Our target was an MmcQ/YjbR family DNA-binding protein from Bacillota, with this sequence: MLDAKSTWKGDIMTYEEVSDYCMAKTGAFVDTPFGPFPICYKVRNRIFLEWYPEGKLTLRCEPVLADYYRRSYPGVVIVGYHCPDRQKPYKNTVYLDRGLEERLIWDMIDISYEEAVKRLTKQDRNKLLDLERKELGL

The starting design was a 70-residue minibinder: MELLEGIDATDFVKQFLDKLAMNGFIPESQLTDDIEESVAVLIEAYGNPEVREKFENYIEYYKEDEEDEE

Structure prediction before any mutation:
Amino acid sequence: MLDAKSTWKGDIMTYEEVSDYCMAKTGAFVDTPFGPFPICYKVRNRIFLEWYPEGKLTLRCEPVLADYYRRSYPGVVIVGYHCPDRQKPYKNTVYLDRGLEERLIWDMIDISYEEAVKRLTKQDRNKLLDLERKELGL
Amino acid sequence: MELLEGIDATDFVKQFLDKLAMNGFIPESQLTDDIEESVAVLIEAYGNPEVREKFENYIEYYKEDEEDEE
Repeated sequence: MLDAKSTWKGDIMTYEEVSDYCMAKTGAFVDTPFGPFPICYKVRNRIFLEWYPEGKLTLRCEPVLADYYRRSYPGVVIVGYHCPDRQKPYKNTVYLDRGLEERLIWDMIDISYEEAVKRLTKQDRNKLLDLERKELGL
Repeated sequence: MELLEGIDATDFVKQFLDKLAMNGFIPESQLTDDIEESVAVLIEAYGNPEVREKFENYIEYYKEDEEDEE
């Protein structure tokens, strides 16, 4: 059942692919605050991606869009896994092995990073902008 | 002024125990909806220095974005 004539499951994005994508973002670093899992990608004091066992990512998302994704992709995008109740409207968990296009998942990671940056103080955002300009040679 | 009244103690404790179980610090069979049982599990686990370090990290994690509402 692996030929082009059948419904083909998308390839599972690997930890290395996700990690490389996260680490390319300005100011990103990795932390494991609770043990080996989740693996957390952070900008300043904000988490923008949590990697869980079994190919799950928890990502920030504005509540209206978060609800839209959950309704659009039932069983594939769910409310934030193992997060505090007050955070659940702002968090989705995405299963990497349940048929979402990679492009959509990359977009969701971009959205999550931007949401994390929006929650930084003005001072931290300015430091991040300065770092980005330096990296771009501006 | 009761700085702690905004915290759902049951949610706070349960979410931390979920993280401990995920990482093998406690058996999943100890996860419970009963707050008194959950606190007892936490107290016993807290004897482990690694758990104490994770708890400090969890306080920051649990309160993330509360600062943003200011």

Every structure here was predicted, and every binding outcome was computed from those models rather than measured.

The first mutant combined D8G, Y62K and E67M, and predicted binding was greatly reduced. No reliable pose emerged. Binder Y62 had rested against target P84, whereas D8 sat near the like-charged target D85 and E67 only grazed target R46. Losing the tyrosine was therefore a plausible cause, though it was not tested alone.

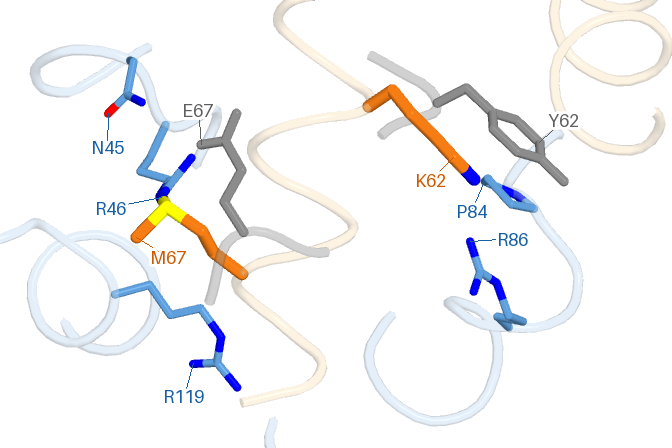
Y62K and E67M near target R46, P84 and R86, with old side chains in gray, new ones in orange and target residues in blue. These views use one predicted model apiece and draw its polar contacts as dashes; some don't hold up in repeat predictions, and the text doesn't count them.

With M22D, N23D and E66R, predicted binding was also sharply reduced, and the binder could not be placed with confidence. Binder M22 had nestled among target F37, Y52 and H82, while N23 hydrogen-bonded to the target backbone at F34 and F37. Two acids probably suited that aromatic patch poorly, and E66R turned a salt-bridge partner of target R86 into a like charge.

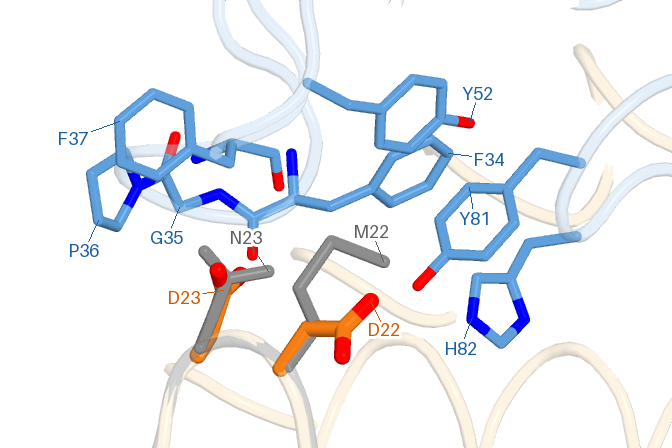
M22D and N23D, overlaid on the earlier pose, beside target F34, F37, Y52 and H82.

D11E, Q15K and D65E together reduced predicted binding. The original residues had touched target P84 and D85, C83, and R46, R60 and R119, respectively. The new pose was too uncertain to show which change mattered.

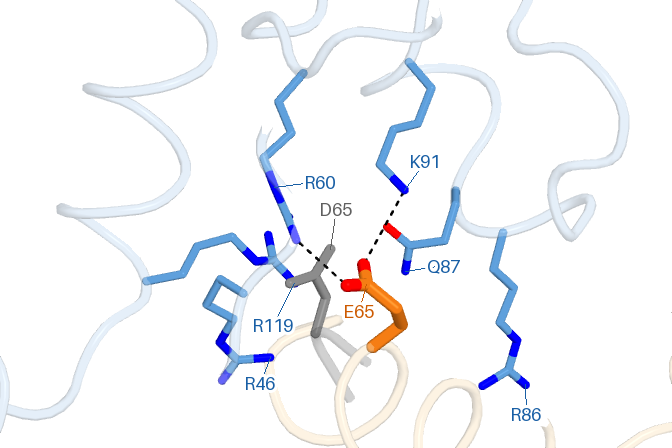
D65E among target R46, R60, K91 and R119.

Y58Q, on its own, reduced predicted binding too. The glutamine still reached target F34, but presumably offered less than an aromatic ring had. Elsewhere, hydrogen bonds to target H82 and I47 disappeared.

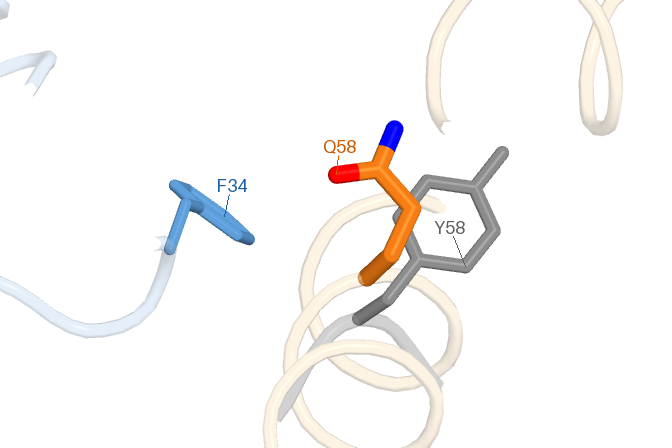
Y58Q beside target F34.

Next came K63R, which improved predicted binding and replaced the starting design as the incumbent, our best so far. Lysine and arginine both hydrogen-bonded to target R86 through their own backbone, so the contacts did not explain the gain.

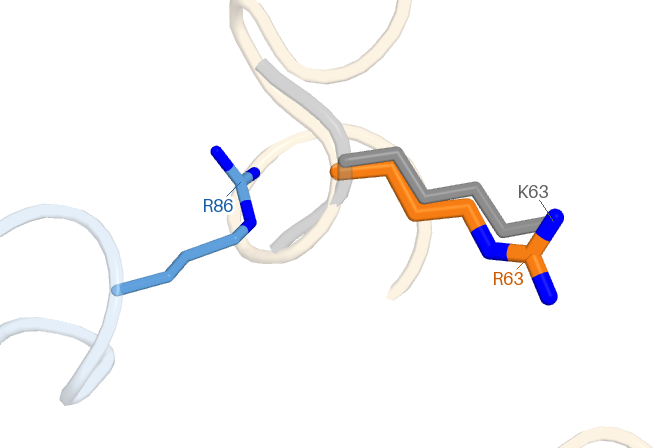
K63R beside target R86.

On that background, E64L, D65E and E69L improved predicted binding again, and all three were carried forward. Binder L64 gave up a salt bridge to target R60 and lay against N45 and R46. The longer E65 kept its predecessor's bridges to target R46 and R60 while also reaching K91 and Q87. In the binder's tail, where E69 had only brushed target R119, L69 settled against R86 and Y90. The combination may have suited this basic patch by pairing with its charges while covering the nonpolar parts of its side chains.

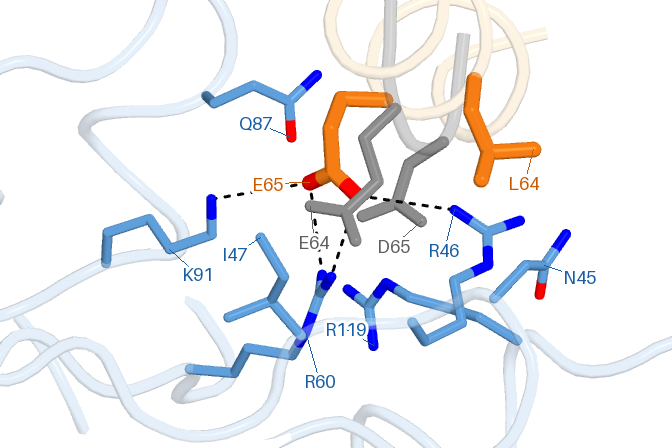
E64L and D65E among target N45, R46, R60, Q87 and K91.

Adding D18G, K19I and K54M improved predicted binding, giving a new incumbent. In the binder's first helix, I19 traded the lysine's hydrogen bonds to target Y52 and H82 for packing against H82, while retaining F34. G18 all but let go of target H82. In the third helix, M54 covered target F34 and G35 as the lysine had, and binder Y58 gained a hydrogen bond to the H82 backbone. Replacing charges with nonpolar groups around an aromatic ring probably helped, although no edit could be credited individually.

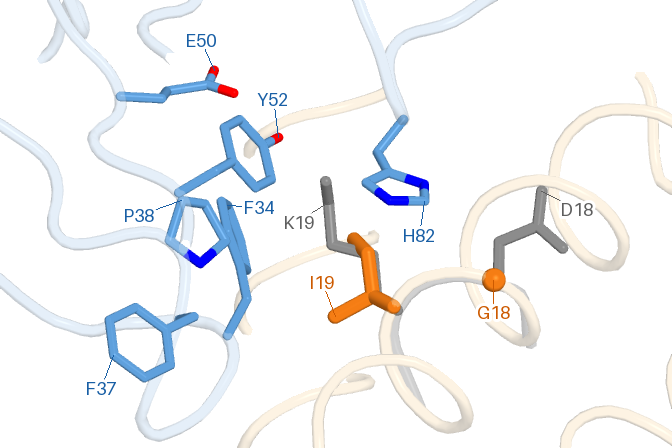
K19I and D18G near target F34, Y52 and H82.

For Y61D, Y62L and E66Y, predicted binding was greatly reduced. Binder Y61 had spanned target F34, I47 and P84 and hydrogen-bonded to K91, but the short aspartate reached only F34. L62 still met target P84, while Y66 leaned on target R86 without the former salt bridge. Both the vacated hydrophobic site and the missing charge pair could have contributed.

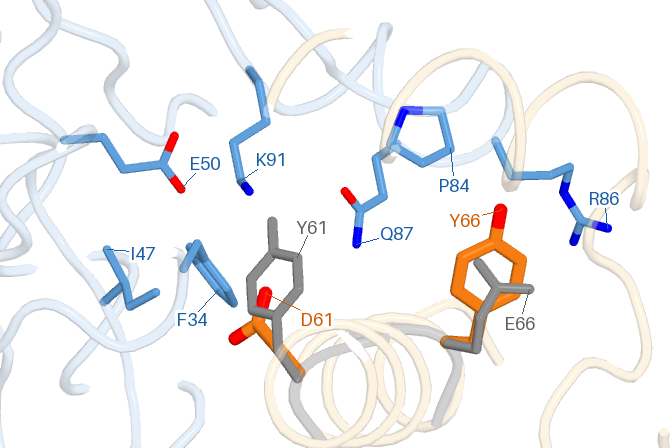
Y61D and E66Y with target F34, I47, P84 and R86.

The mutant carrying N23D, E65N and L69Q showed strongly reduced predicted binding. Binder D23, lacking an amide donor, lost the hydrogen bond to the target F34 backbone. Neutral N65 could not keep the salt bridges to target R46, R60 and K91, and Q69 exchanged some of the leucine's packing for a hydrogen bond to the target R86 backbone. The lost bridges were a likely part of the cost.

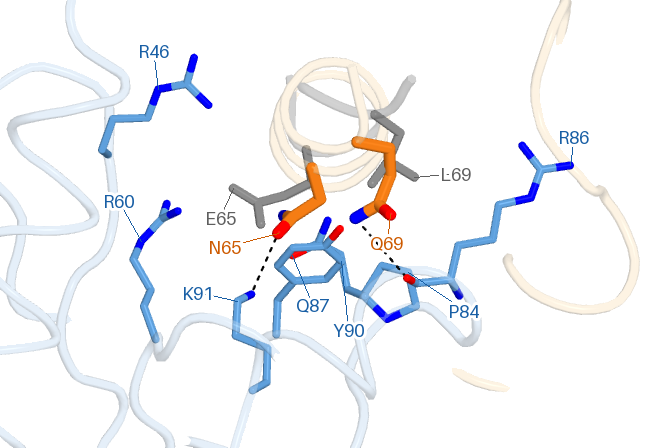
E65N and L69Q among target R46, R60, R86, Y90 and K91.

Y61Q alone reduced predicted binding. The glutamine held on to target F34 and I47 but lost P84 and K91, and binder E65 no longer paired with target R46. This suggested that the site called for a broad ring rather than a slender polar chain.

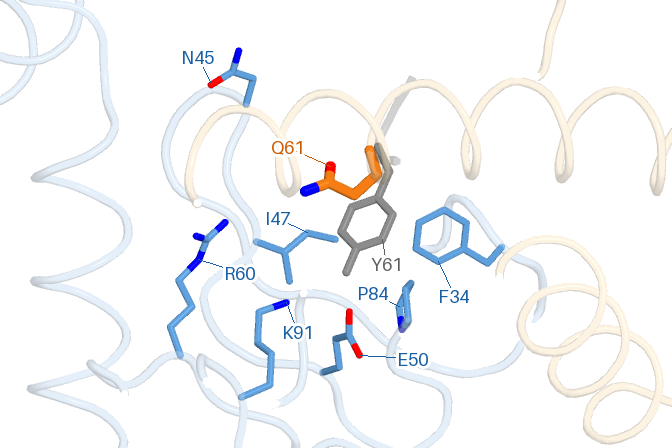
Y61Q with target F34, I47, P84 and K91.

When Y61Q was joined by M22Y and L64N, predicted binding was heavily reduced. Binder Y22 actually reached further than methionine, adding target P53, E54 and Y81, and N64 hydrogen-bonded to target N45 and R46. Q61 again missed target P84, but the contacts gave no clear reason for the larger drop.

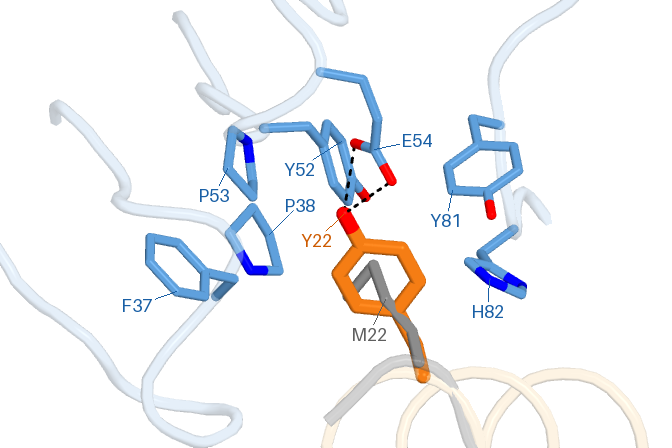
M22Y among target F37, Y52, P53, E54 and Y81.

Q15R, Y58E and L69I left predicted binding reduced. Binder Q15 had touched target H82 and C83 and hydrogen-bonded to D85, whereas arginine turned toward Y81 and approached the positive K88. E58 put a charge against target F34, and I69 lost touch with target Y90. Any of these might have been costly.

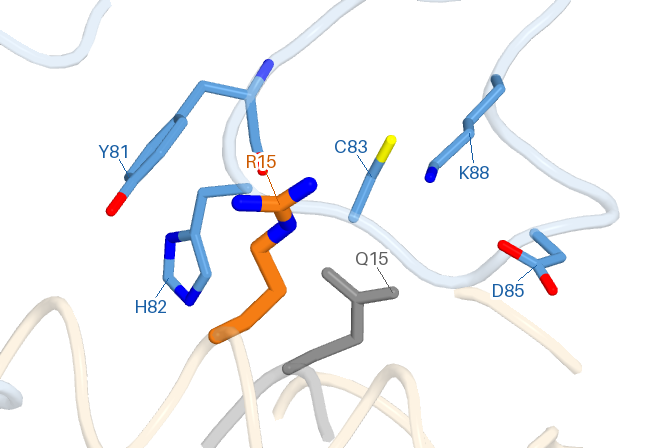
Q15R near target Y81, H82, D85 and K88.

With M1F, predicted binding was essentially unchanged, and the incumbent stayed. Neither side chain at the binder's amino terminus made lasting contact with the target.

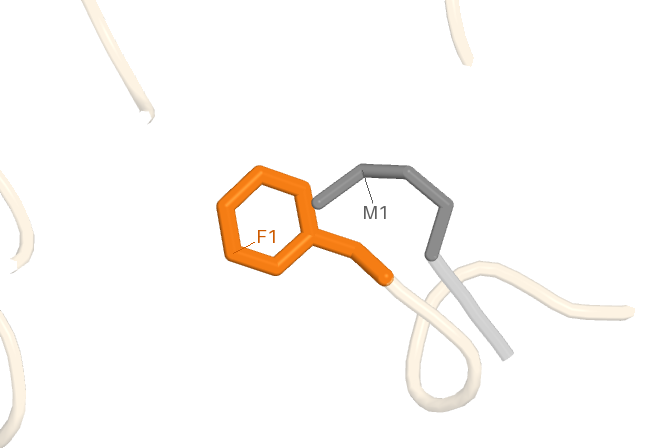
M1F, with no target residue close enough to draw.

Combining Y61Q, E65A and D68E reduced predicted binding. Binder Q61 once more fell short of target P84, and A65 retained only packing against target Q87. E68 formed salt bridges with target R46 and R60, in place of R46 and R119, which apparently did not make up for those losses.

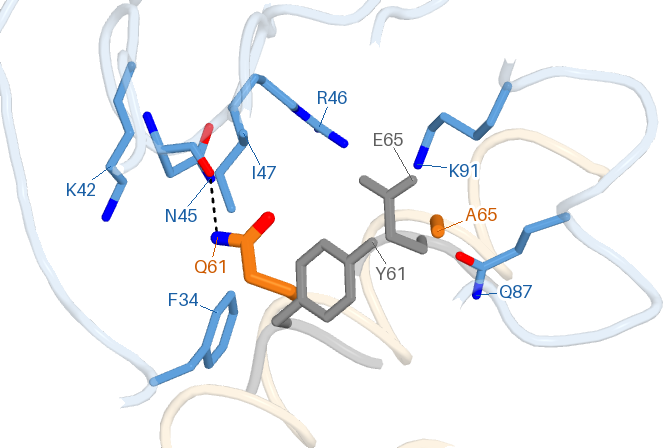
Y61Q and E65A with target F34, R46, I47, Q87 and K91.

After M22Y, N57V and E65D, predicted binding was likewise reduced. Binder D65 preserved the glutamate's contacts, but V57 lost the asparagine's hydrogen bond to the target P33 backbone. Y22 again spread toward target E54, while binder I19 came away from target F34 and H82. Perhaps the bulkier ring disturbed the seating of the first helix.

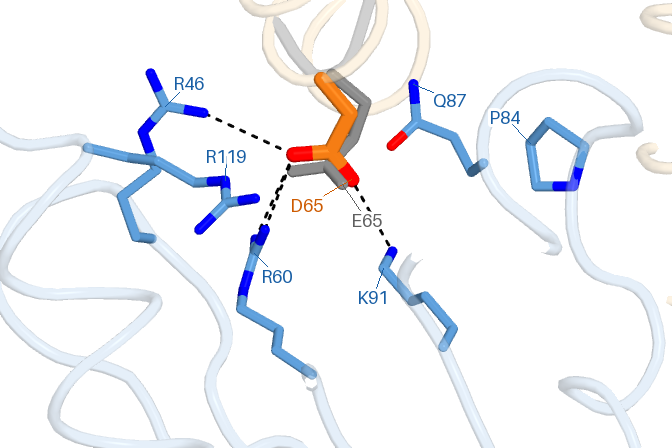
E65D among target R46, R60, Q87 and K91.

D11L, Y61K and E66Q greatly reduced predicted binding. Binder L11 removed a like-charge pairing with target D85, but also a hydrogen bond to its backbone. K61 found a salt bridge with target E50, yet lost P84 and sat near the positive K91, and Q66 gave up the bridge to target R86. The new charge pair seemed poor compensation for these losses.

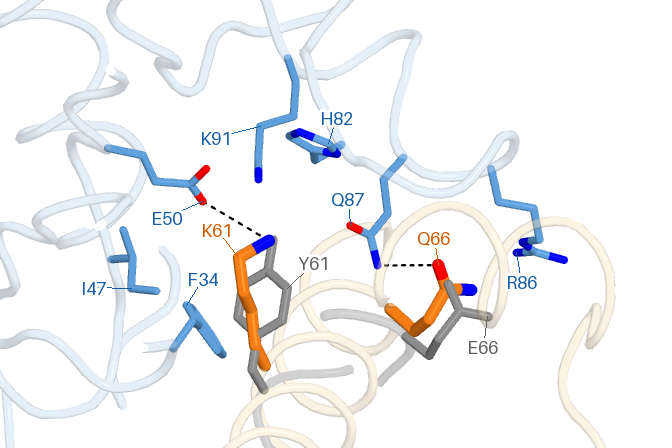
Y61K and E66Q near target F34, E50, R86 and K91.

Y61F left predicted binding about unchanged and was not kept. The phenylalanine lay against target F34 and I47 without reaching P84 or K91. Glutamine had lost those same contacts and fared worse, so the aromatic ring itself probably mattered more than the hydroxyl or the contact with P84.

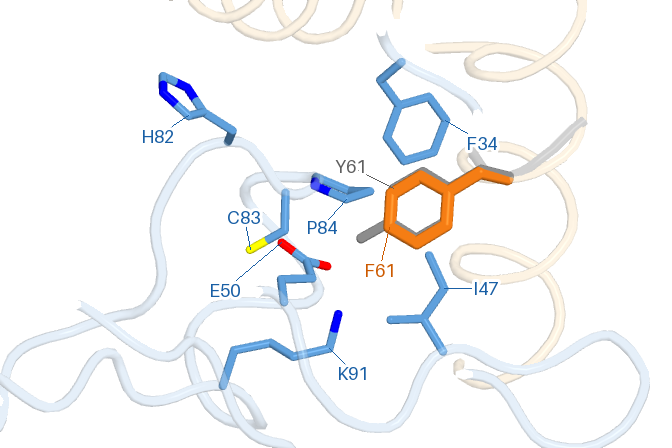
Y61F with target F34, I47, P84 and K91.

The best design overall therefore carried D18G, K19I, K54M, K63R, E64L, D65E and E69L. Its predicted binding was greatly improved over the start, and its interface was modelled with confidence.

Its sequence was: MELLEGIDATDFVKQFLGILAMNGFIPESQLTDDIEESVAVLIEAYGNPEVREMFENYIEYYRLEEEDLE

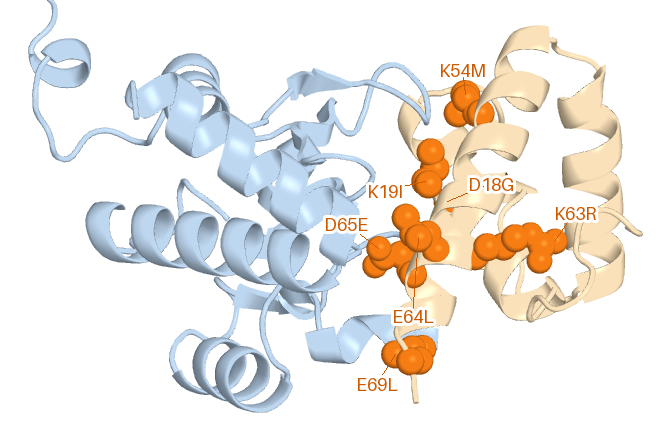
The whole final complex, with the target in pale blue, the binder in pale orange and side chains that differ from the start as orange spheres.

So what did this target want from a binder? Around target F34, the predictions favored aromatic and nonpolar side chains: tyrosine or phenylalanine at binder position 61, tyrosine at 58 and, judging from combined edits, I19 and M54. Beside them, the best design kept M22 against target F37, Y52 and H82, along with the amides of Q15, N23 and N57, which supplied hydrogen bonds to target D85 and the backbone of the loop containing F34.

Across the target's basic patch, the predictions favored acids mixed with leucines. Binder E65 engaged target R46, R60 and K91, E66 paired with R86, and D68 with R46 and R119, while L64 and L69 packed alongside. Arginine was preferred to lysine at binder position 63, for no evident structural reason.

The clearest thing to avoid was exchanging the ring at binder position 58 or 61 for a polar chain. More tentatively, since these edits came in groups, the predictions disfavored acids at 22 and 23, tyrosine at 22, positive charge at 15, and removal of the negative charge at 65 or 66.